# Reshaping a nanobody against quinol monooxygenase YgiN

The target was the quinol monooxygenase YgiN from Bacillales, or possibly one domain of it. The site in question spans a helical stretch and a neighbouring strand, with both charged and hydrophobic side chains.

Target sequence: MLTIIAKMIAKEGKEEETFQVLKKLIKPTQEEDGNILYNLHRQPDNPKAFFFYEVWASEEAFQAHTQSEHILRYREKMSDLLDEREVYPLSKID

The binder was a 114-residue nanobody, numbered sequentially along its chain rather than by an antibody scheme.

Starting sequence: QVQLVESGGGLVQVGGSLRLSCVVSGSIDRLYVMGWYRQAPGKRREMVADIWFFGSAFYAGSVKGRFTISRDNAKKTSYLQMNNVKPEDTGVYYCRLESSGSYWGQGTQVTVSS

Co-folded model of the target and the binder:
């Protein structure tokens, strides 16, 4: 199983547009084969900061996700919306 | 100890090309994401490109179509091919690795001259 935390920092003035774009990823991603969990979070004290918490059945499932049509469309908008994007692959500690 | 060493920076004429390299050394399990960031004088450090271990890459809009990120997993190396460079590409370029931790290089200067 693969756990991912993705951090996105919206550009100044792009907070609401970023929220709407990221929100549209939730349902299509949850419908993908091998998606176990896909939740969007917003940092309470920083309206520019967004976090995805993701769990995937395998690295192969996550790789397929990155090539999906909804992710490719999001990538086209990413440079206009985000100052920063960081991804943290994680191992769960029991 | 994990180290990232950038190379290939220097002076390049407007419209020219330059290739940056970043070599990762030390004990590390997997190089999940390798990236390039840059910082121009008086500006924040900004993302230029990153690439996942399976080859999926992302680009800032300001460099899309002109720069190409690639990686050689066997050599633990990422590359940034900078084509058709512009004066606004001037800055210090930093290599980044996301793995079991987050790691940065010390930076390499790129200066675009007319």
């Amino acid at each position: 199983m693969l756990t991912i935390i993705a951090k996105m920092i919206a550009k100044e003035g792009k907070e609401e547009e970023t929220f709407q774009v990221l929100k549209k990823l939730i349902k299509p991603t949850q419908e993908e084969d091998g998606n176990i969990l896909y939740n969007l979070h917003r940092q309470p004290d920083n309206p520019k900061a967004f976090f995805f918490y993701e769990v995937w059945a395998s690295e192969e499932a996550f790789q397929a996700h990155t090539q999906s049509e909804h992710i490719l469309r999001y990538r086209e908008k990413m440079s206009d919306l985000l100052d920063e994007r960081e991804v943290y692959p994680l191992s769960k500690i029991d | 100890q994990v180290q990232l060493v950038e190379s290939g920076g220097g002076l390049v004429q407007v419209g020219g090309s330059l290739r940056l390299s970043c070599v990762v050394s030390g004990s590390i399990d997997r190089l999940y994401v390798m990236g390039w960031y840059r910082q121009a004088p008086g500006k924040r450090r900004e993302m230029v490109a990153d690439i996942w271990f399976f080859g999926s890459a992302f680009y800032a809009g300001s460099v899309k179509g002109r720069f190409t990120i690639s990686r050689d997993n066997a050599k633990k190396t990422s590359y940034l091919q900078m084509n058709n460079v512009k004066p606004e590409d001037t800055g210090v370029y930093y290599c980044r690795l996301e793995s079991s931790g987050s790691y940065w290089g010390q930076g390499t200067q790129v200066t675009v001259s007319s």

Every structure and outcome here was predicted by computer, and none was measured in an experiment. Each step mutated the best design so far and was judged against it. The starting nanobody could not be placed reliably on the target, so its residues had no known contacts.

## The three binding loops

Step 1 made D50E and F53L in CDR2, lengthening an acid and trading an aromatic ring for a branched chain. The pair was inferior by the score. The binder's position remained uncertain, leaving no contacts to explain why.

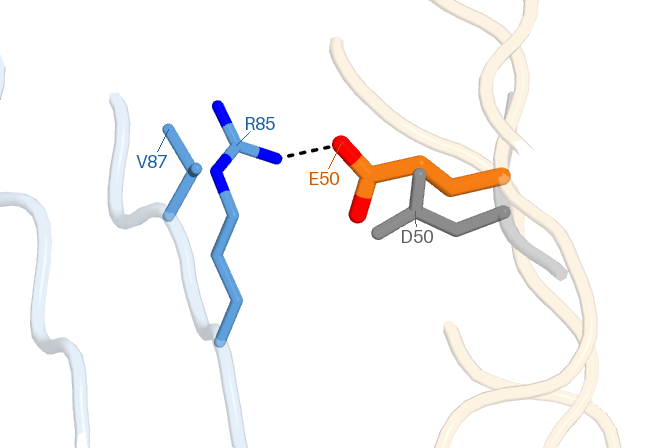
D50E with target Arg85 and Val87, showing the old side chain in gray, the new one in orange and target residues in blue. The close-ups each come from a single predicted structure, whose polar contacts are dashed; the text counts only contacts that most of the models share.

Step 2 combined F53L with R96D and E98L in CDR3, reversing one charge and removing another. By the score this design was inferior, and it too lacked a dependable pose.

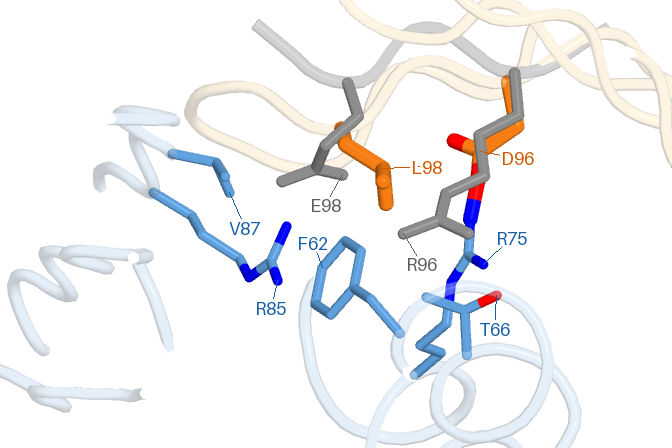
E98L and R96D with target Phe62, Arg75 and Arg85, the old binder laid onto the new pose.

In step 3, S56Q in CDR2 and R96N in CDR3 introduced two neutral amides. The result scored as inferior, with no trustworthy interface to inspect.

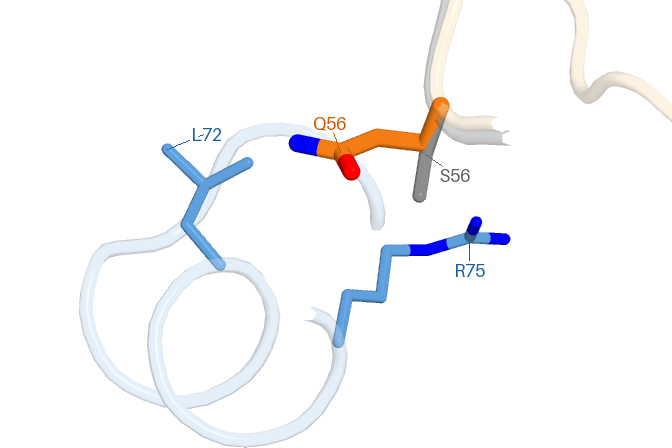
S56Q with target Leu72 and Arg75, the old binder laid onto the new pose.

Step 4 replaced two CDR2 rings through F54L and F58I, and a CDR3 acid through E98M. The score was essentially unchanged and the placement still unclear, so the starting design stayed.

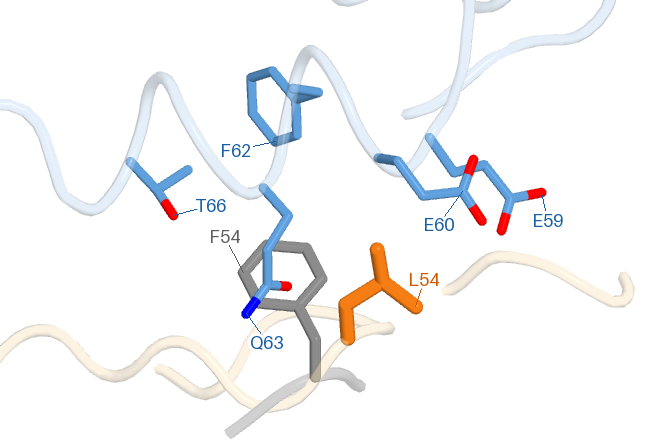
F54L with target Glu59, Phe62, Gln63 and Thr66.

Step 5 tried V33Q alone, swapping a small hydrophobic CDR1 residue for a longer polar one. It proved inferior by the score, and no reliable contacts emerged.

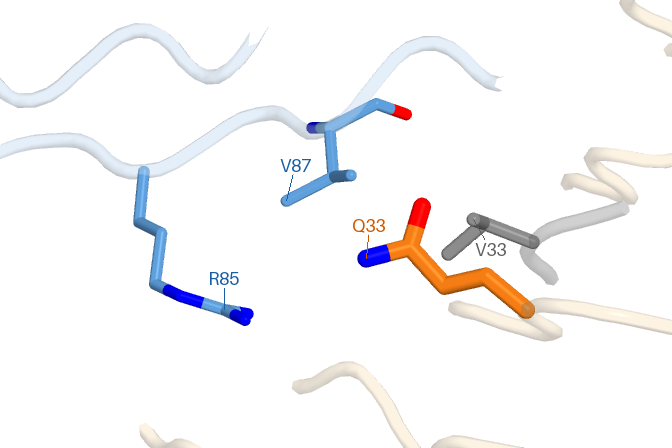
V33Q with target Arg85 and Val87.

Step 6, R30I, took a positive charge out of CDR1. The score rated it inferior, again without a settled pose to suggest a reason.

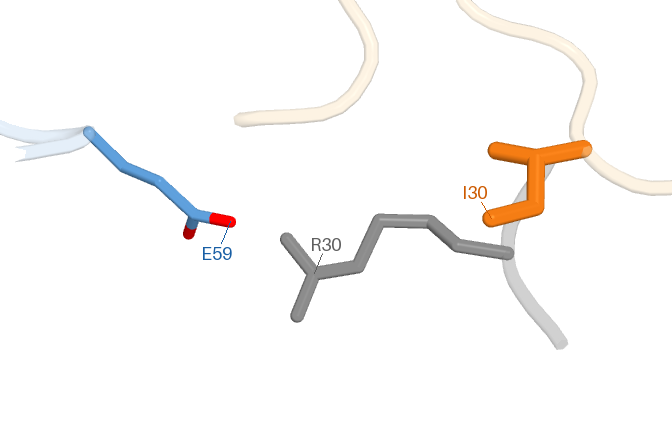
R30I with target Glu59.

Step 7 brought together F54N and A57T in CDR2 and E98I in CDR3, none with a known partner beforehand. This design was far superior by the score, and all three mutations were carried forward.

An interface could now be read. The binder's Asn54 hydrogen-bonded to target Gln63 and Thr66 and rested against Gln63. Its Thr57 made a backbone hydrogen bond to target Arg75, and its Ile98 lay against target Glu86 and Tyr88. Removing an acid near Glu86 may have relieved repulsion, but E98L and E98M had done that in earlier combinations without a gain. No single mutation could be credited.

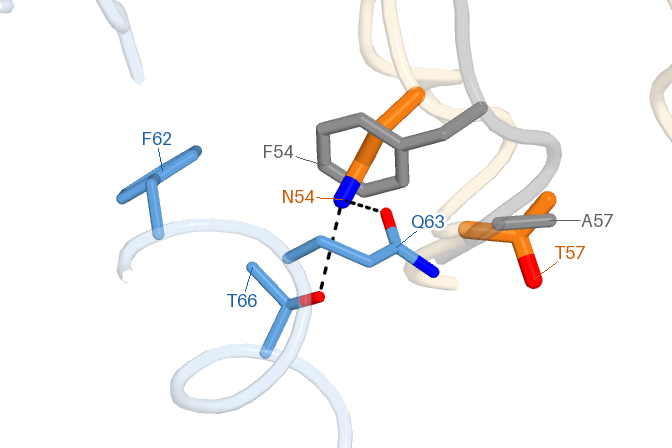
F54N and A57T with target Phe62, Gln63 and Thr66.

## Around the target's Pro89

Step 8 was S99K, at a CDR3 serine that only grazed target Tyr88, Pro89 and Leu90. The lysine version was inferior by the score.

Lys99 formed a salt bridge with target Glu59, and the pose shifted. The binder's Arg30 lost its own bridge to Glu59, and its Leu31 left Glu59 and Pro89. New contacts, including a bridge from binder Asp50 to target Arg75, apparently did not compensate. A new salt bridge may be worth little if it merely displaces another.

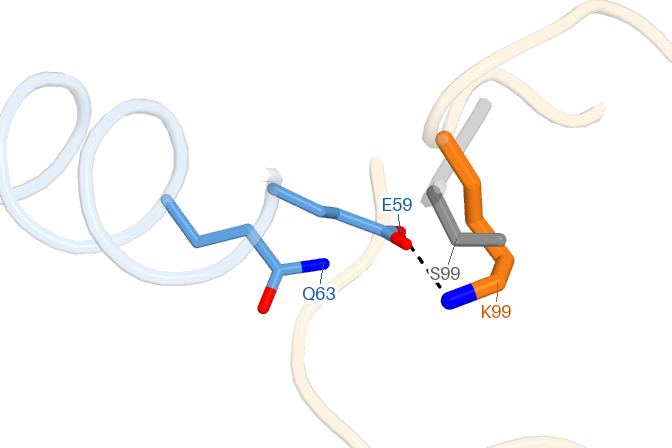
S99K with target Glu59 and Gln63, the old binder laid onto the new pose.

Step 9, F53I, changed a CDR2 ring that sat against target Leu2, Ile4, Phe62 and Pro89. By the score, isoleucine was far inferior, and the binder could no longer be placed with confidence. A shorter, branched side chain probably could not cover this broad hydrophobic patch.

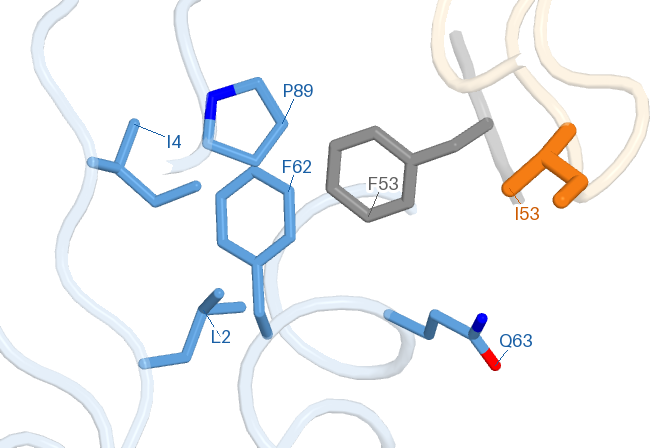
F53I with target Leu2, Ile4, Phe62 and Pro89.

Step 10 made F53W, changing the same ring on the same four target residues. Tryptophan was superior by the score and was kept.

Trp53 retained target Ile4, Phe62 and Pro89, exchanged Leu2 for Val87, and hydrogen-bonded to Glu59. The indole likely suited the spot because it offers both a wide hydrophobic face and an NH for the adjacent acid. Elsewhere, binder Tyr32 reached target Pro89 and binder Arg96 reached target Glu84, while Arg30 and Leu31 lost the same contacts as in step 8. Those losses alone evidently did not decide an outcome.

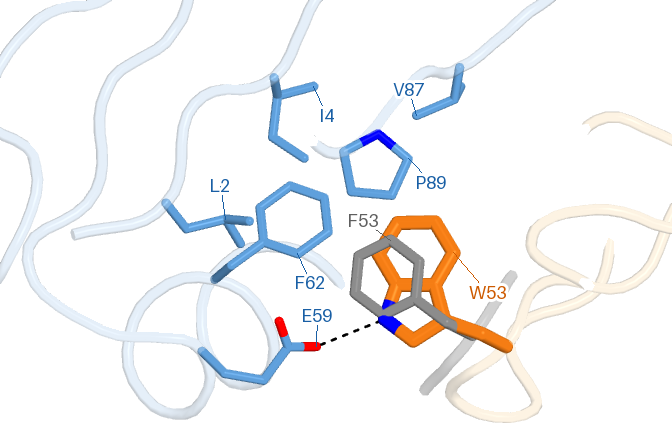
F53W with target Ile4, Glu59, Phe62, Val87 and Pro89.

## From the target's Ser79 to Tyr88

In step 11, Y59P replaced a CDR2 tyrosine that merely brushed target Ser79. The score put it far inferior, and the pose became unreliable. So light a contact hardly explained the drop. Proline lacks a backbone NH and restricts the chain, so it may have distorted this part of the binder.

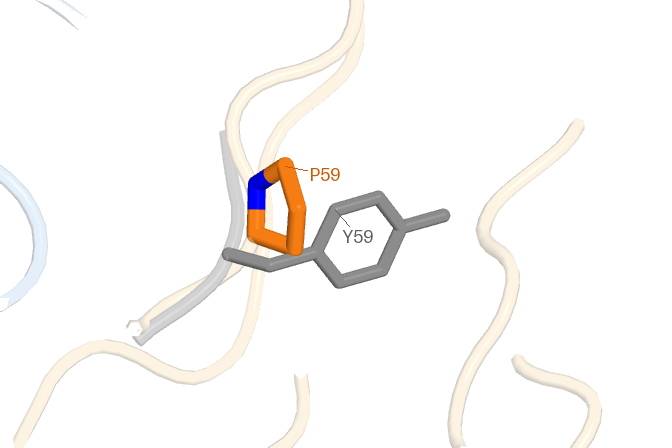
Y59P, with no target residue close enough to be drawn.

Step 12 returned to V33Q, with the binder's Val33 now in faint contact with target Val87. The mutation was far superior by the score and joined the best design so far.

Gln33 lay against Val87 and hydrogen-bonded to the target backbone at Arg85 and Val87. An amide can both donate and accept hydrogen bonds, a good match for exposed strand backbone. Binder Met47 also met target Leu82, and binder Gly61 made a backbone hydrogen bond to target Asp80. The same mutation had been inferior in step 5, so its benefit probably depended on the intervening changes positioning it opposite the strand.

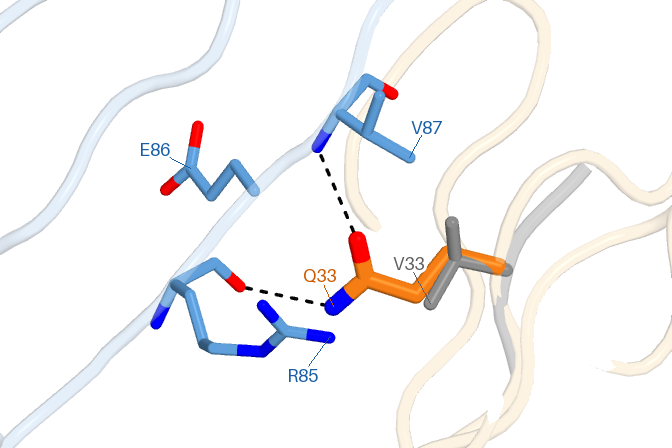
V33Q with target Arg85, Glu86 and Val87.

Step 13, I98Y, enlarged the CDR3 residue resting on target Glu86 and Tyr88. The outcome was far inferior by the score. Tyr98 touched only Glu86, while binder Tyr37 lost its packing against target Glu84 and binder Arg96 its packing against Glu86. The ring may have been too bulky to fit without disturbing its neighbours.

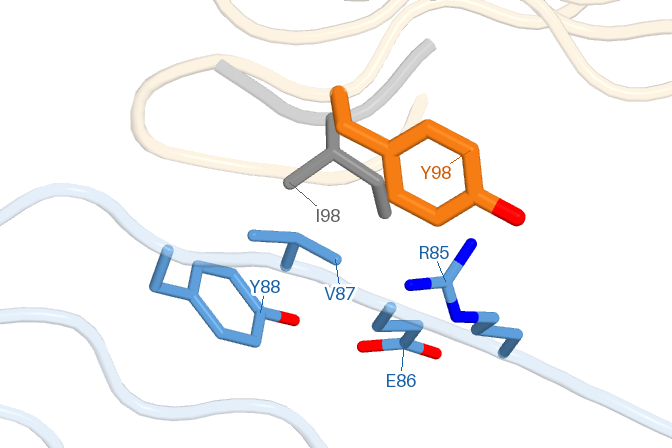
I98Y with target Arg85, Glu86, Val87 and Tyr88.

## The target's helices and Arg85

Step 14 made S56R, where the binder's serine hydrogen-bonded to target Arg75. Arginine scored as far inferior, and no dependable pose survived. A long cation near target Arg75 and Arg85 plausibly brought both crowding and repulsion.

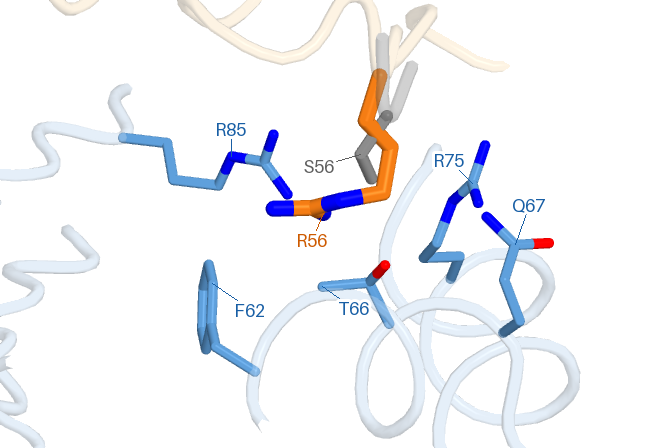
S56R with target Phe62, Thr66, Arg75 and Arg85.

Step 15 paired N54V with I98L. The binder's Asn54 had leaned on target Gln63 and hydrogen-bonded to Thr66, while its Ile98 touched target Glu86 and Tyr88. By the score the pair was superior, and both were kept.

Val54 gave up the hydrogen bond but sat against target Phe62 as well as Gln63, perhaps extending the hydrophobic cover beside Trp53. Leu98 contacted only Glu86, suggesting that contact with Tyr88 was dispensable. Binder Arg30 regained its bridge to target Glu59, binder Tyr37 switched from packing to hydrogen bonding with target Glu84, and binder Asp50 settled against target Arg85. The binder's Met47 left target Leu82 and Arg85. Neither mutation was tested alone, so the gain belonged to the pair.

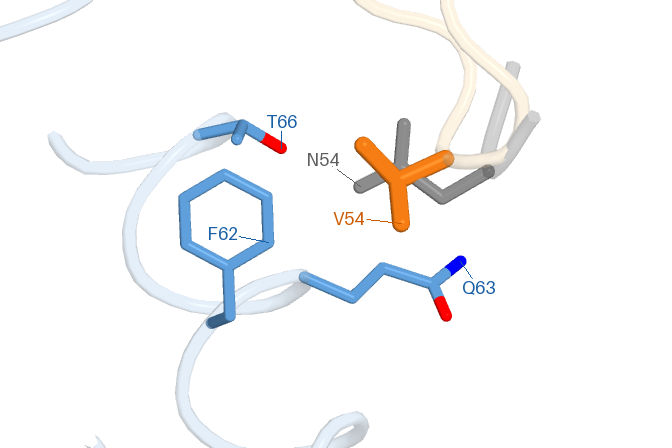
N54V with target Phe62, Gln63 and Thr66.

Step 16 made R30V and D50A, at binder residues that formed salt bridges with target Glu59 and Arg85, respectively. The design came out far inferior by the score.

Neither new residue held a steady contact, and binder Gln33 lost its hydrogen bonds and packing on the target strand. A few gains, such as binder Trp52 against target Glu86, did not offset this. Because step 10 had improved without the Arg30 bridge, Asp50 was the likelier source of the drop, though this was not isolated.

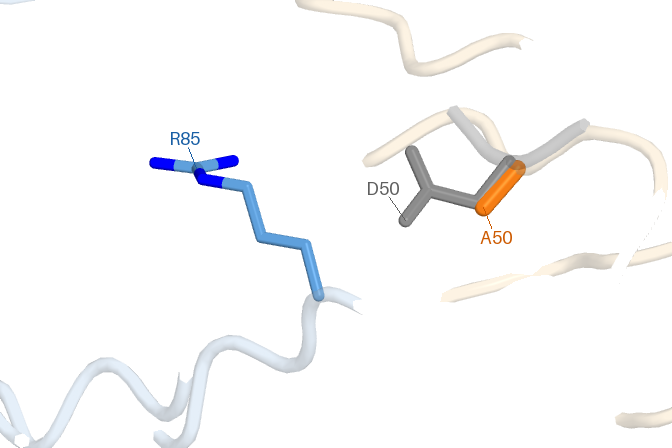
D50A with target Arg85.

Step 17 combined D50S and F58M. The binder's Asp50 lay against target Arg85 and paired with its charge, and its Phe58 contacted target Met78, Leu82, Asp83 and Arg85. This variant was far inferior by the score and could not be positioned reliably. Serine cannot form a salt bridge, and flexible methionine may have filled the ring's place poorly. Either or both could have been responsible.

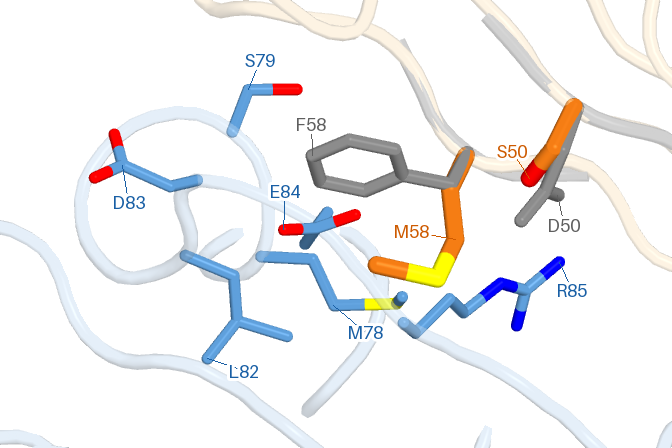
F58M and D50S with target Met78, Leu82, Asp83 and Arg85, the variant laid onto the earlier design's pose.

## The whole interface

The best design overall came from step 15 and carried V33Q, F53W, F54V, A57T and E98L. It was far superior to the start by the score, with a confidently predicted interface.

Final sequence: QVQLVESGGGLVQVGGSLRLSCVVSGSIDRLYQMGWYRQAPGKRREMVADIWWVGSTFYAGSVKGRFTISRDNAKKTSYLQMNNVKPEDTGVYYCRLLSSGSYWGQGTQVTVSS

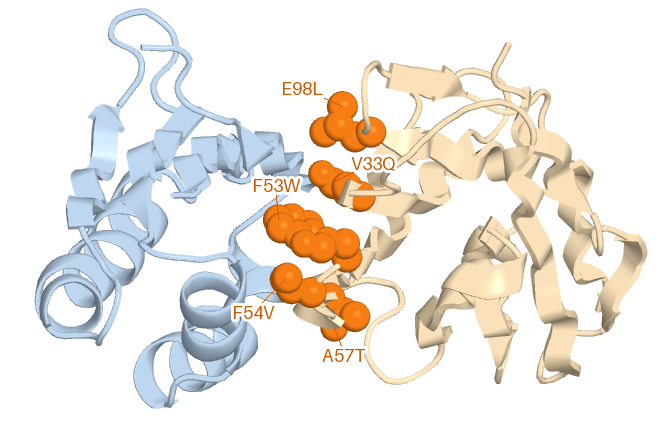
The final complex, with the target in pale blue, the binder in pale orange and side chains that differ from the start as orange spheres.

The predictions favored a large aromatic at binder position 53, ideally tryptophan, covering target Phe62, Val87 and Pro89 while hydrogen-bonding to Glu59. Binder Trp52 and Val54 added hydrophobic contact with Phe62. Once the binder had a defined pose, glutamine at position 33 was favored for pairing with the target's strand backbone. These were the two gains traced to single mutations.

Target Arg85 was the modelled hub, meeting the binder's Asp50, Trp52, Ser56, Thr57 and Phe58. The predictions supported keeping a small polar residue at 56 and, less directly, an acid at 50 and a ring at 58. Target Glu59 and Glu86 were matched by binder Arg30 and Arg96, with a medium-sized aliphatic residue at 98 also resting on Glu86.

The predictions argued against isoleucine at binder position 53, arginine at 56, proline at 59, tyrosine at 98 and lysine at 99. Overall, they favored hydrophobic cover around the target's Phe62, hydrogen bonds along its strand, and complementary charges on either side.